The target is the BACK domain of human Kelch-like protein 13. Its site is a mostly helical surface where hydrophobic side chains lie alongside lysines and arginines.

Target sequence: CVEVGRIANTYNLTEVDKYVNSFVLKNFPALLSTGEFLKLPFERLAFVLSSNSLKHCTELELFKATCRWLRLEEPRMDFAAKLMKNIRFPLMTPQELINYVQ

The binder is a nanobody, which starts as: EVQLVESGGGLVQPGGSLRLSCAASGFIFGITIFSWVRQAPGKGLEWIGTIFPSGNTNYNPSLKSLVTISRDNSKNTLYLQMNSLRAEDTATYYCAALQLGDDPYSDELKSYWGQGTTVTVSS

The two are predicted to dock like this:
């Protein structure tokens, strides 16, 4: 029955979901360089952005990636506020901000 | 086509307050970083503060108690509120925008600047 399969999939999805999130987080710099991150659903990208373990990417790099993801399809822009709240903009230095503004 | 137009500058007495506006047409506010920057006569550019797409703000520590940056996405406008103005606050005030370029194969950020609005604090 579809409902029995859905319940089993929900339970199995929890373990698979944990594995996929860990894989995406560990490999996120590679996903950025290949463009594969553009295929991630909102929930995966939000998880990665919220993680304190993402040591190999600067907040500026995460901002750029999020912008690329958002503009890929029009419906994605509805998630802009939610995704941008996960980027730790206050960690960007005044010098970084001034250099880019100029 | 994007455009930034500052307004609200003028002559103000010391101790006064002033709110500057920046009309930001053609920008997608949810993906744009906006900044206020000023340049006093004969001086270099001085960063005032930045408002991020999240709504968070960062301020120049020396100005933090005197300024507030805000935005109204429905009006495509950002604001700079300045209080307790002094002669040293006389400057041309610019708004600037930082946004990812249109090239899907590049992550180059592009900067855009308004023409500025002049604030003179007479003392």
């Amino acid at each position: 029955c579809v409902e029995v399969g859905r319940i089993a999939n929900t339970y199995n999805l929890t373990e698979v979901d944990k594995y996929v999130n860990s894989f995406v987080l560990k490999n996120f710099p590679a996903l950025l360089s290949t463009g594969e991150f553009l295929k991630l659903p909102f929930e995966r990208l939000a998880f990665v952005l919220s993680s304190n373990s993402l040591k190999h990417c600067t907040e500026l790099e995460l901002f750029k990636a999020t912008c690329r993801w958002l503009r890929l399809e029009e419906p994605r822009m509805d998630f802009a506020a939610k995704l941008m709240k996960n980027i730790r903009f206050p960690l960007m230095t005044p010098q970084e901000l001034i250099n880019y503004v100029q | 086509e994007v455009q930034l137009v500052e307004s609200g500058g003028g002559l103000v007495q010391p101790g006064g307050s002033l709110r500057l506006s920046c009309a930001a047409s053609g920008f997608i506010f949810g993906i744009t970083i906006f900044s206020w920057v000023r340049q006093a006569p004969g001086k270099g550019l001085e960063w005032i503060g930045t408002i991020f797409p999240s709504g968070n703000t960062n301020y120049n520590p020396s100005l933090k108690s005197l300024v507030t940056i805000s935005r109204d996405n429905s009006k495509n406008t950002l604001y700079l509120q300045m209080n307790s103005l002094r002669a040293e606050d006389t400057a041309t005030y610019y708004c600037a925008a930082l946004q990812l370029g249109d090239d899907p194969y590049s992550d180059e950020l592009k900067s855009y600047w308004g023409q500025g609005t002049t604030v003179t604090v007479s003392s």

Residues are numbered sequentially along each chain, not by an antibody scheme, and CDR1 to CDR3 are the nanobody's variable loops. Every structure and every verdict on binding here comes from computation, not from experiment. Each design modifies the working design, meaning the best one so far.

The first design makes I31L in CDR1 and P53F in CDR2. The binder's Ile31 touches target Cys67 and Met84, and its Pro53 sits against target Phe63, Met84 and Phe89. Predicted affinity falls, so the starting sequence stays. Leu31 reaches target Cys67, Leu70, Arg71 and Met77, but Phe53 finds no steady partner, suggesting that the large ring does not fit where proline did.

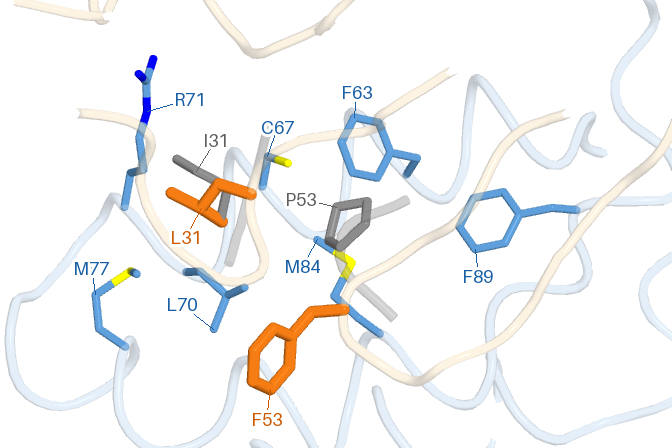
I31L and P53F, with old side chains in gray, new ones in orange, and target Phe63, Cys67, Leu70, Arg71, Met77, Met84 and Phe89 in blue. In every panel, a dashed line is a polar contact in that particular model; the text goes by what most predictions agree on, which may be fewer bonds.

The next design pairs I31L with G30L, replacing a glycine that only grazes target Ala80 and Met84. The result is a predicted gain, and both substitutions enter the working design. Leu31 trades target Cys67 and Met84 for Leu70, Arg71 and Met77, while Leu30 makes little contact. Leucine branches farther from the backbone than isoleucine, which may suit this patch. The gain also points to P53F as the likelier cause of the earlier loss.

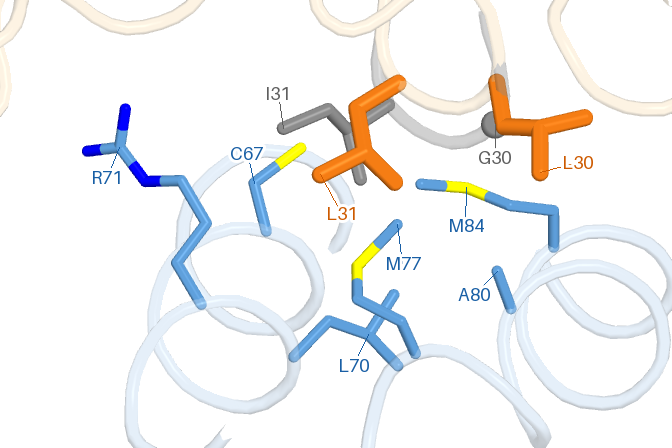
G30L and I31L beside target Cys67, Leu70, Arg71, Met77, Ala80 and Met84.

T50M changes a CDR2 threonine resting on target Leu97, and G101E a CDR3 glycine whose backbone hydrogen-bonds to target Arg71. The pair is predicted to be neutral and is not kept. Both contacts persist. A backbone bond needs no particular side chain, which may explain why glutamate is tolerated.

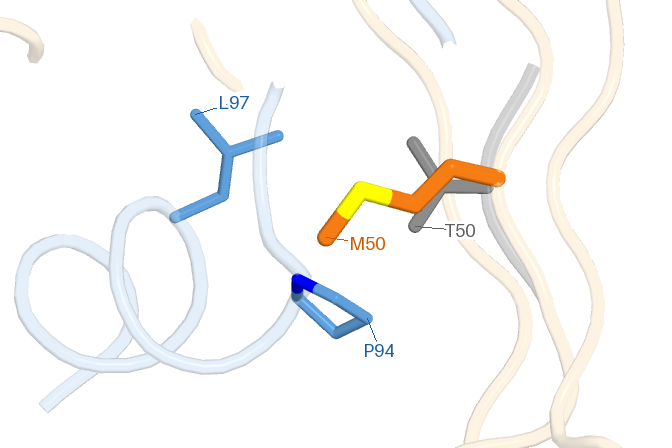
T50M with target Pro94 and Leu97.

In CDR1, I28N and L30G replace an isoleucine now lying against target Arg71 and a leucine that brushes target Met84. There is a slight predicted loss, and the working design stands. Asn28 and Gly30 hardly reach the target, and binder Leu100 loses its contact with target Lys64 and its backbone bond to Arg71. Removing both hydrophobic side chains from the rim at once may cost a little.

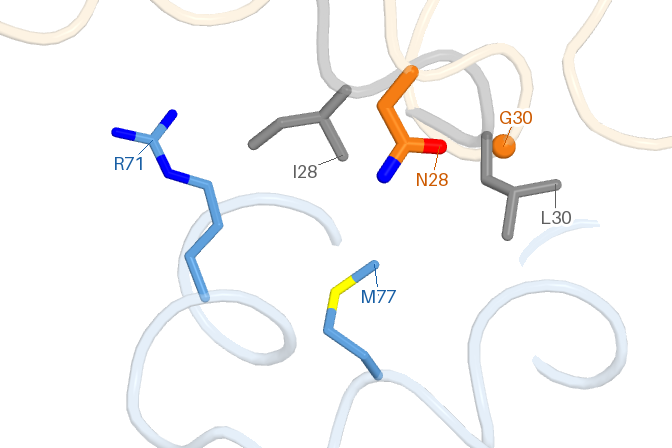
I28N and L30G near target Arg71 and Met77.

L100Q comes with G101E. Binder Leu100 lies across target Lys64, Cys67, Arg68 and Arg71, and like Gly101 it bonds to that last arginine through its backbone. The predicted effect is negative, so neither is retained. Gln100 hydrogen-bonds to target Arg71 and the Lys64 backbone but gives up the packing, while Glu101 keeps its backbone bond. Since G101E was tolerated earlier, glutamine is the likelier cause. Lysine and arginine have long hydrocarbon stems, and covering them may be worth more than exposed hydrogen bonds.

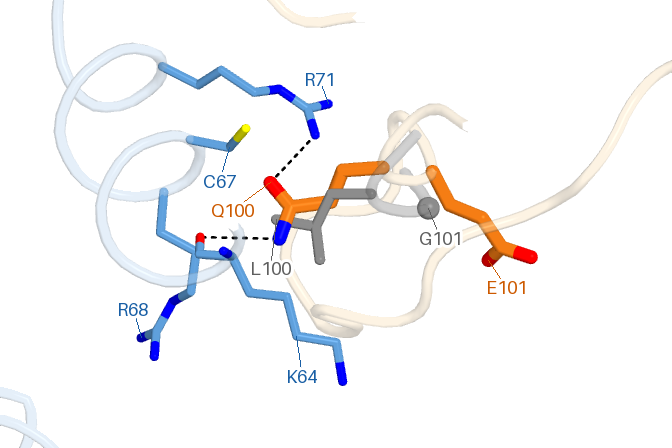
L100Q and G101E against target Lys64, Cys67, Arg68 and Arg71.

I28N returns alongside K110R in CDR3. Ile28 touches target Arg71, whereas Lys110 has no lasting contact. Predicted affinity is about level, and the working design is unchanged. Asn28 only skims target Met77 and Arg110 stays unengaged, as might be expected of peripheral positions.

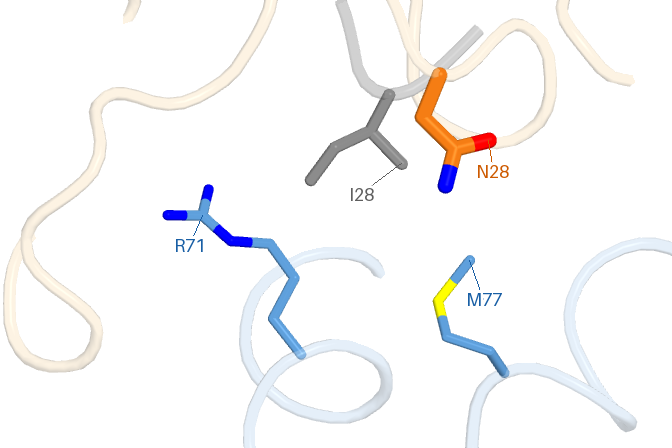
I28N with target Arg71 and Met77.

With L31Y and P53M, the binder replaces the leucine on target Leu70, Arg71 and Met77 and the proline on target Phe63, Met84 and Phe89. The predicted loss is large, and both are discarded. The nanobody can no longer be placed on the target with confidence, so there are no new contacts to read. Larger side chains may crowd this surface, though neither substitution can be blamed alone.

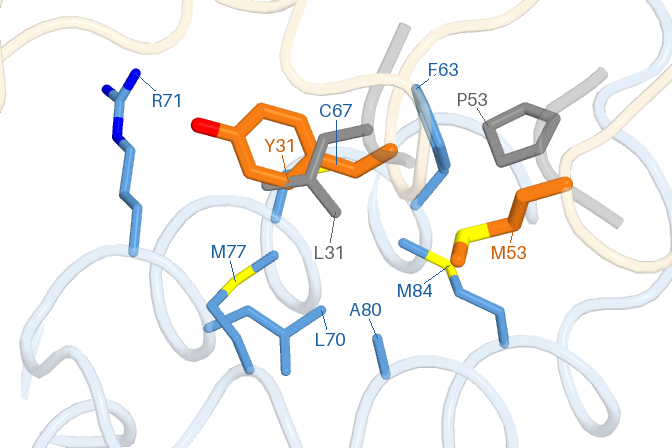
L31Y and P53M with target Phe63, Cys67, Leu70, Arg71, Met77 and Met84.

F29L and K110Y alter binder residues that make no steady contact with the target. Their predicted effect is neutral, and they are left behind. Leu29 and Tyr110 are just as uninvolved, which probably explains the small response.

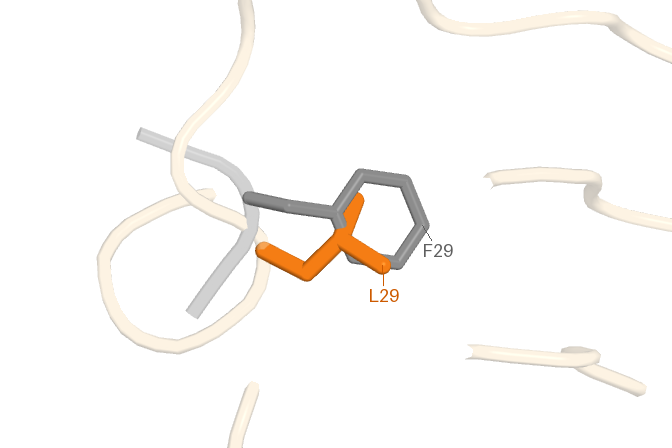
F29L, with no target residue close enough to be drawn.

Another design combines S54T, at a CDR2 serine touching target Phe89, with K110G at the unengaged lysine. Predicted affinity rises, and this becomes the working design. Thr54 contacts target Met84 and Lys85 as well as Phe89, while Gly110 has no steady partner. Threonine's extra methyl group may improve the fit, or glycine may let CDR3 settle differently.

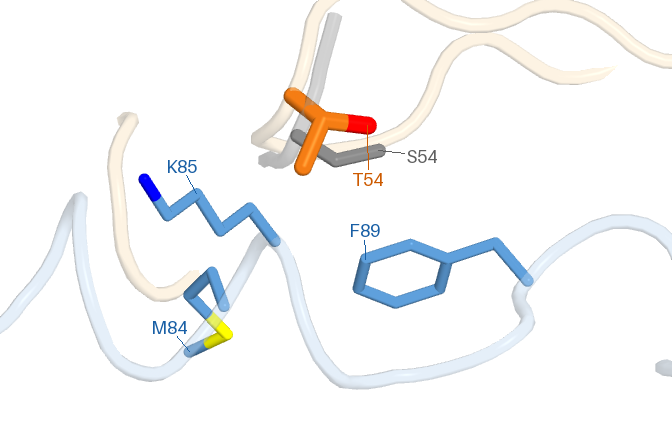
S54T beside target Met84, Lys85 and Phe89.

T54S removes that methyl group from beside target Met84, Lys85 and Phe89, and E108D shortens a CDR3 glutamate with no steady contact. This is predicted to be deleterious, so Thr54 and Glu108 remain. Ser54 touches the same residues and Asp108 stays unengaged, so their contacts do not explain the loss. The result fits a preference for threonine, but E108D may contribute.

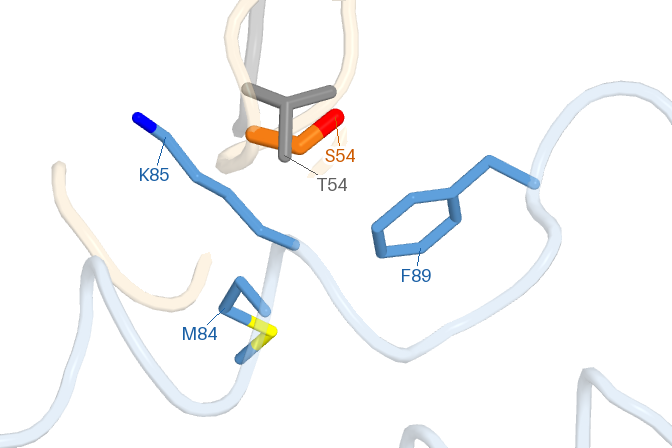
T54S beside target Met84, Lys85 and Phe89.

T50L and L100Y enlarge the threonine on target Leu97 and the leucine on target Lys64, Cys67, Arg68 and Arg71. A predicted loss follows, and the pair is dropped. Both new residues keep those partners, but binder Phe52 loses target Leu97 and binder Pro53 loses target Met84. The added bulk may push neighbors out of place, with tyrosine the likelier cause, since methionine was tolerated at position 50.

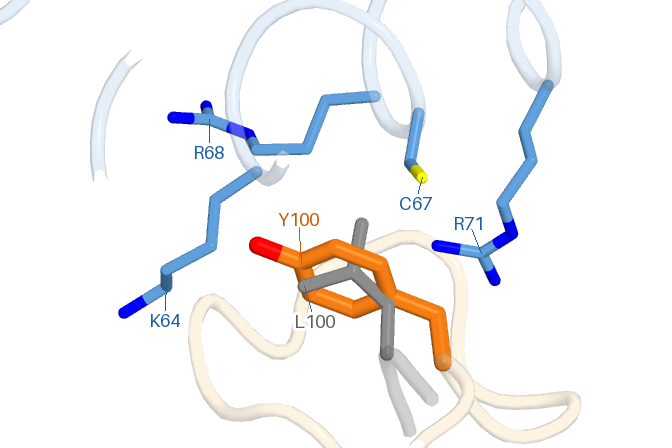
L100Y against target Lys64, Cys67, Arg68 and Arg71.

Next come L30G and Y105D. Binder Leu30 now rests on target Ala80, while Tyr105 in CDR3 has no stable partner. Predicted affinity hardly moves, leaving the working design as it is. Gly30 just grazes target Met84 and Asp105 stays off the interface. Leu30 thus seems dispensable, hinting that I31L mattered more when the two arrived together.

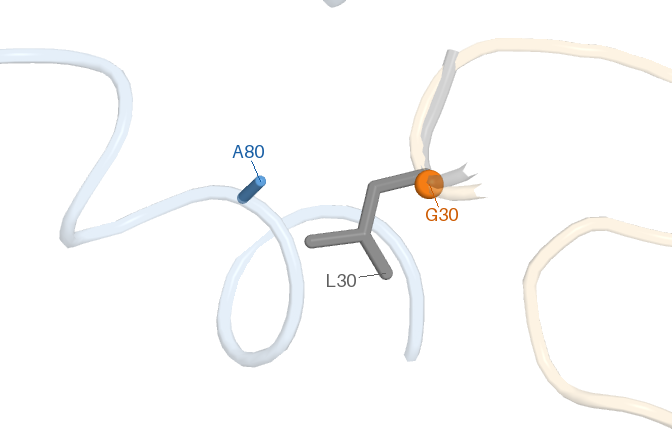
L30G near target Ala80.

L31I restores isoleucine where leucine touches target Cys67, Leu70, Arg71 and Met77, and N58H replaces a CDR2 asparagine that skirts target Phe89, Pro90 and Met92. Predicted affinity falls, and neither is carried forward. His58 gains a hydrogen bond to the target's Met92 backbone and a contact with its Pro94, while Ile31 exchanges target Leu70 for Met84. Reaching Leu70 may be leucine's advantage, although the histidine could carry its own cost.

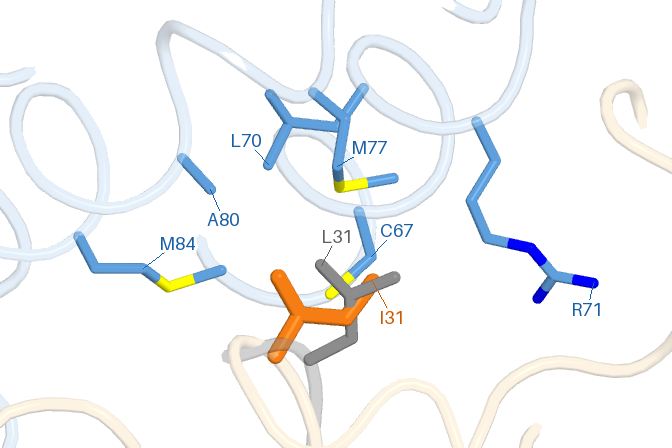
L31I among target Cys67, Leu70, Arg71, Met77, Ala80 and Met84.

S35Y enlarges a CDR1 serine with no steady contact, while L109V shortens a CDR3 leucine lying on target Leu60, Lys64 and Tyr100. The predicted effect is negative, and the working design holds. Tyr35 leans on target Leu97 and bonds to its backbone, but Val109 no longer reaches target Leu60, and binder Leu31, Phe52 and Pro53 also shed contacts. Either lost reach or crowding by tyrosine could be responsible.

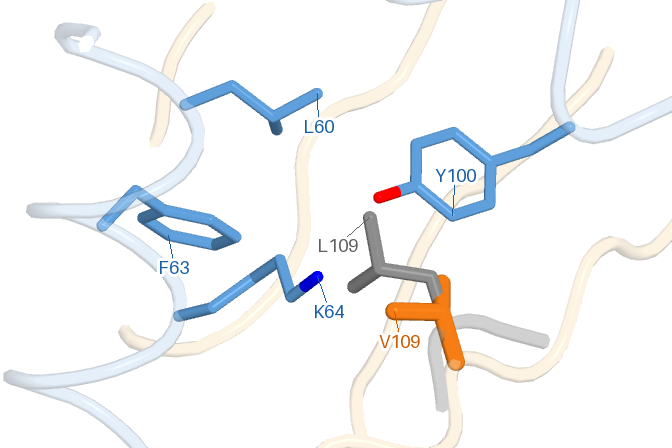
L109V with target Leu60, Phe63, Lys64 and Tyr100.

L30G appears again, this time with F52L in CDR2. Binder Leu30 sits on target Ala80, and binder Phe52 spans target Phe89 and Leu97. The design is predicted to be neutral and is not adopted. Gly30 only brushes target Met84, and Leu52 keeps target Phe89 but not Leu97. The binder's framework residue Trp47 picks up a contact with target Leu97, which may make up for the smaller side chain.

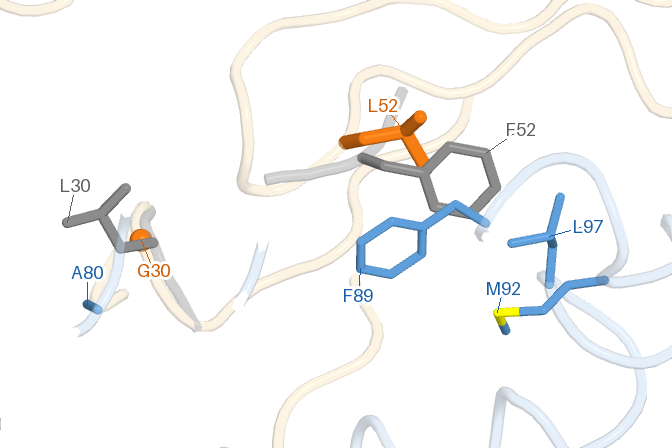
F52L and L30G with target Ala80, Phe89, Met92 and Leu97.

T32L changes a CDR1 threonine that brushes target Phe63, and S111I a CDR3 serine that hydrogen-bonds to the backbone of target Tyr100. Predicted affinity falls sharply, so both are set aside. Leu32 has no steady contact, and Ile111 lies against target Tyr100 and Val101 without the bond. Covering a backbone group while removing its polar partner may be costly, and Leu32 might also disturb CDR1.

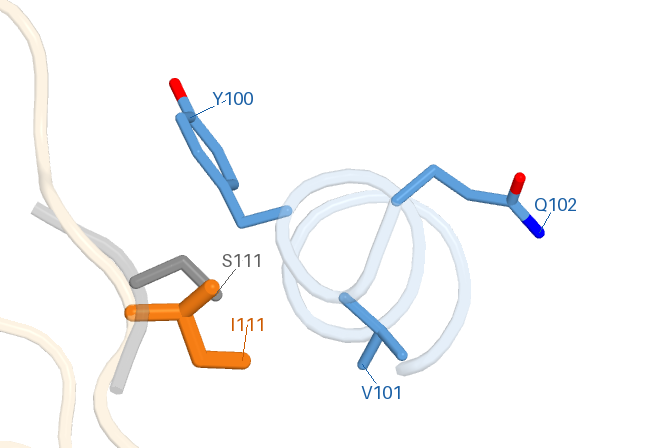
S111I beside target Tyr100, Val101 and Gln102.

I28N is tried with Q99G in CDR3. Binder Ile28 now only skims target Met77, and binder Gln99 has no lasting partner. The pair is predicted to be beneficial and joins the working design. Asn28 remains marginal and Gly99 unengaged, so their own contacts do not explain the gain. Elsewhere, binder Ile33 gains target Phe89, the backbone of binder Ser106 bonds to target Arg71, and binder Leu31 trades target Cys67 and Arg71 for Met84. Since earlier designs with I28N brought no gain, a plausible reading is that glycine's flexibility lets CDR3 settle better, though Q99G is never tested alone.

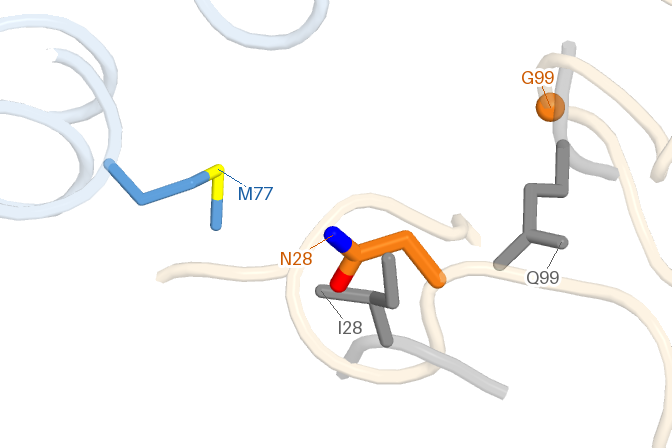
I28N and Q99G with target Met77.

This last design is the best overall. It carries I28N, G30L, I31L, S54T, Q99G and K110G, shows a large predicted gain over the start, and has a confidently modelled interface.

Final sequence: EVQLVESGGGLVQPGGSLRLSCAASGFNFLLTIFSWVRQAPGKGLEWIGTIFPTGNTNYNPSLKSLVTISRDNSKNTLYLQMNSLRAEDTATYYCAALGLGDDPYSDELGSYWGQGTTVTVSS

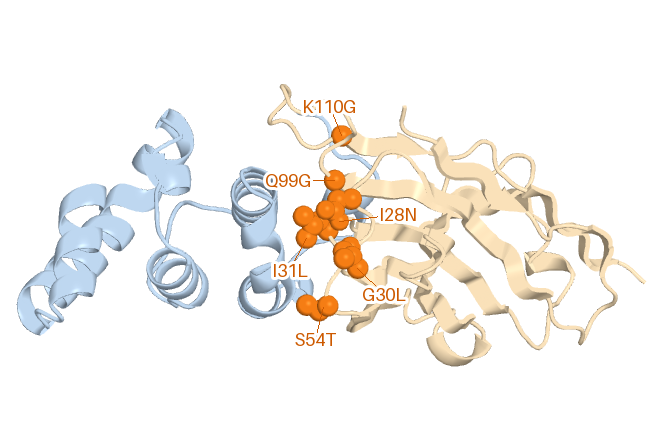
The whole final complex, with the target in pale blue, the binder in pale orange, and side chains that differ from the start as orange spheres.

The predictions favor a binder that covers this target's hydrophobic surface with closely fitting side chains. Leucine suits binder position 31, where it meets target Leu70, Met77 and Met84, and the compact Pro53 and Thr54 suit target Met84 and Phe89. Binder Ile33, Thr50, Phe52 and Leu98 gather around target Leu97, while framework Val37, Trp47 and Trp113 cover target Ile98. In CDR3, leucine is favored at 100, across target Cys67, Arg68 and Arg71, and at 109, against target Leu60, Phe63, Lys64 and Tyr100. Acidic residues complement the positive charges in the final model, with binder Asp107 forming salt bridges to target Arg68 and Arg71, and binder Glu108 to target Lys64. Glycines at binder positions 99 and 110 accompany predicted gains without steady contacts of their own, and positions 28 to 30 and 105 appear fairly tolerant.

The predictions disfavor bulky residues at binder positions 31, 32, 35 and 53, glutamine or tyrosine at 100, a shorter side chain at 109, and a hydrophobic replacement for Ser111. Because the substitutions come in pairs, each of these preferences is an inference from a shared outcome.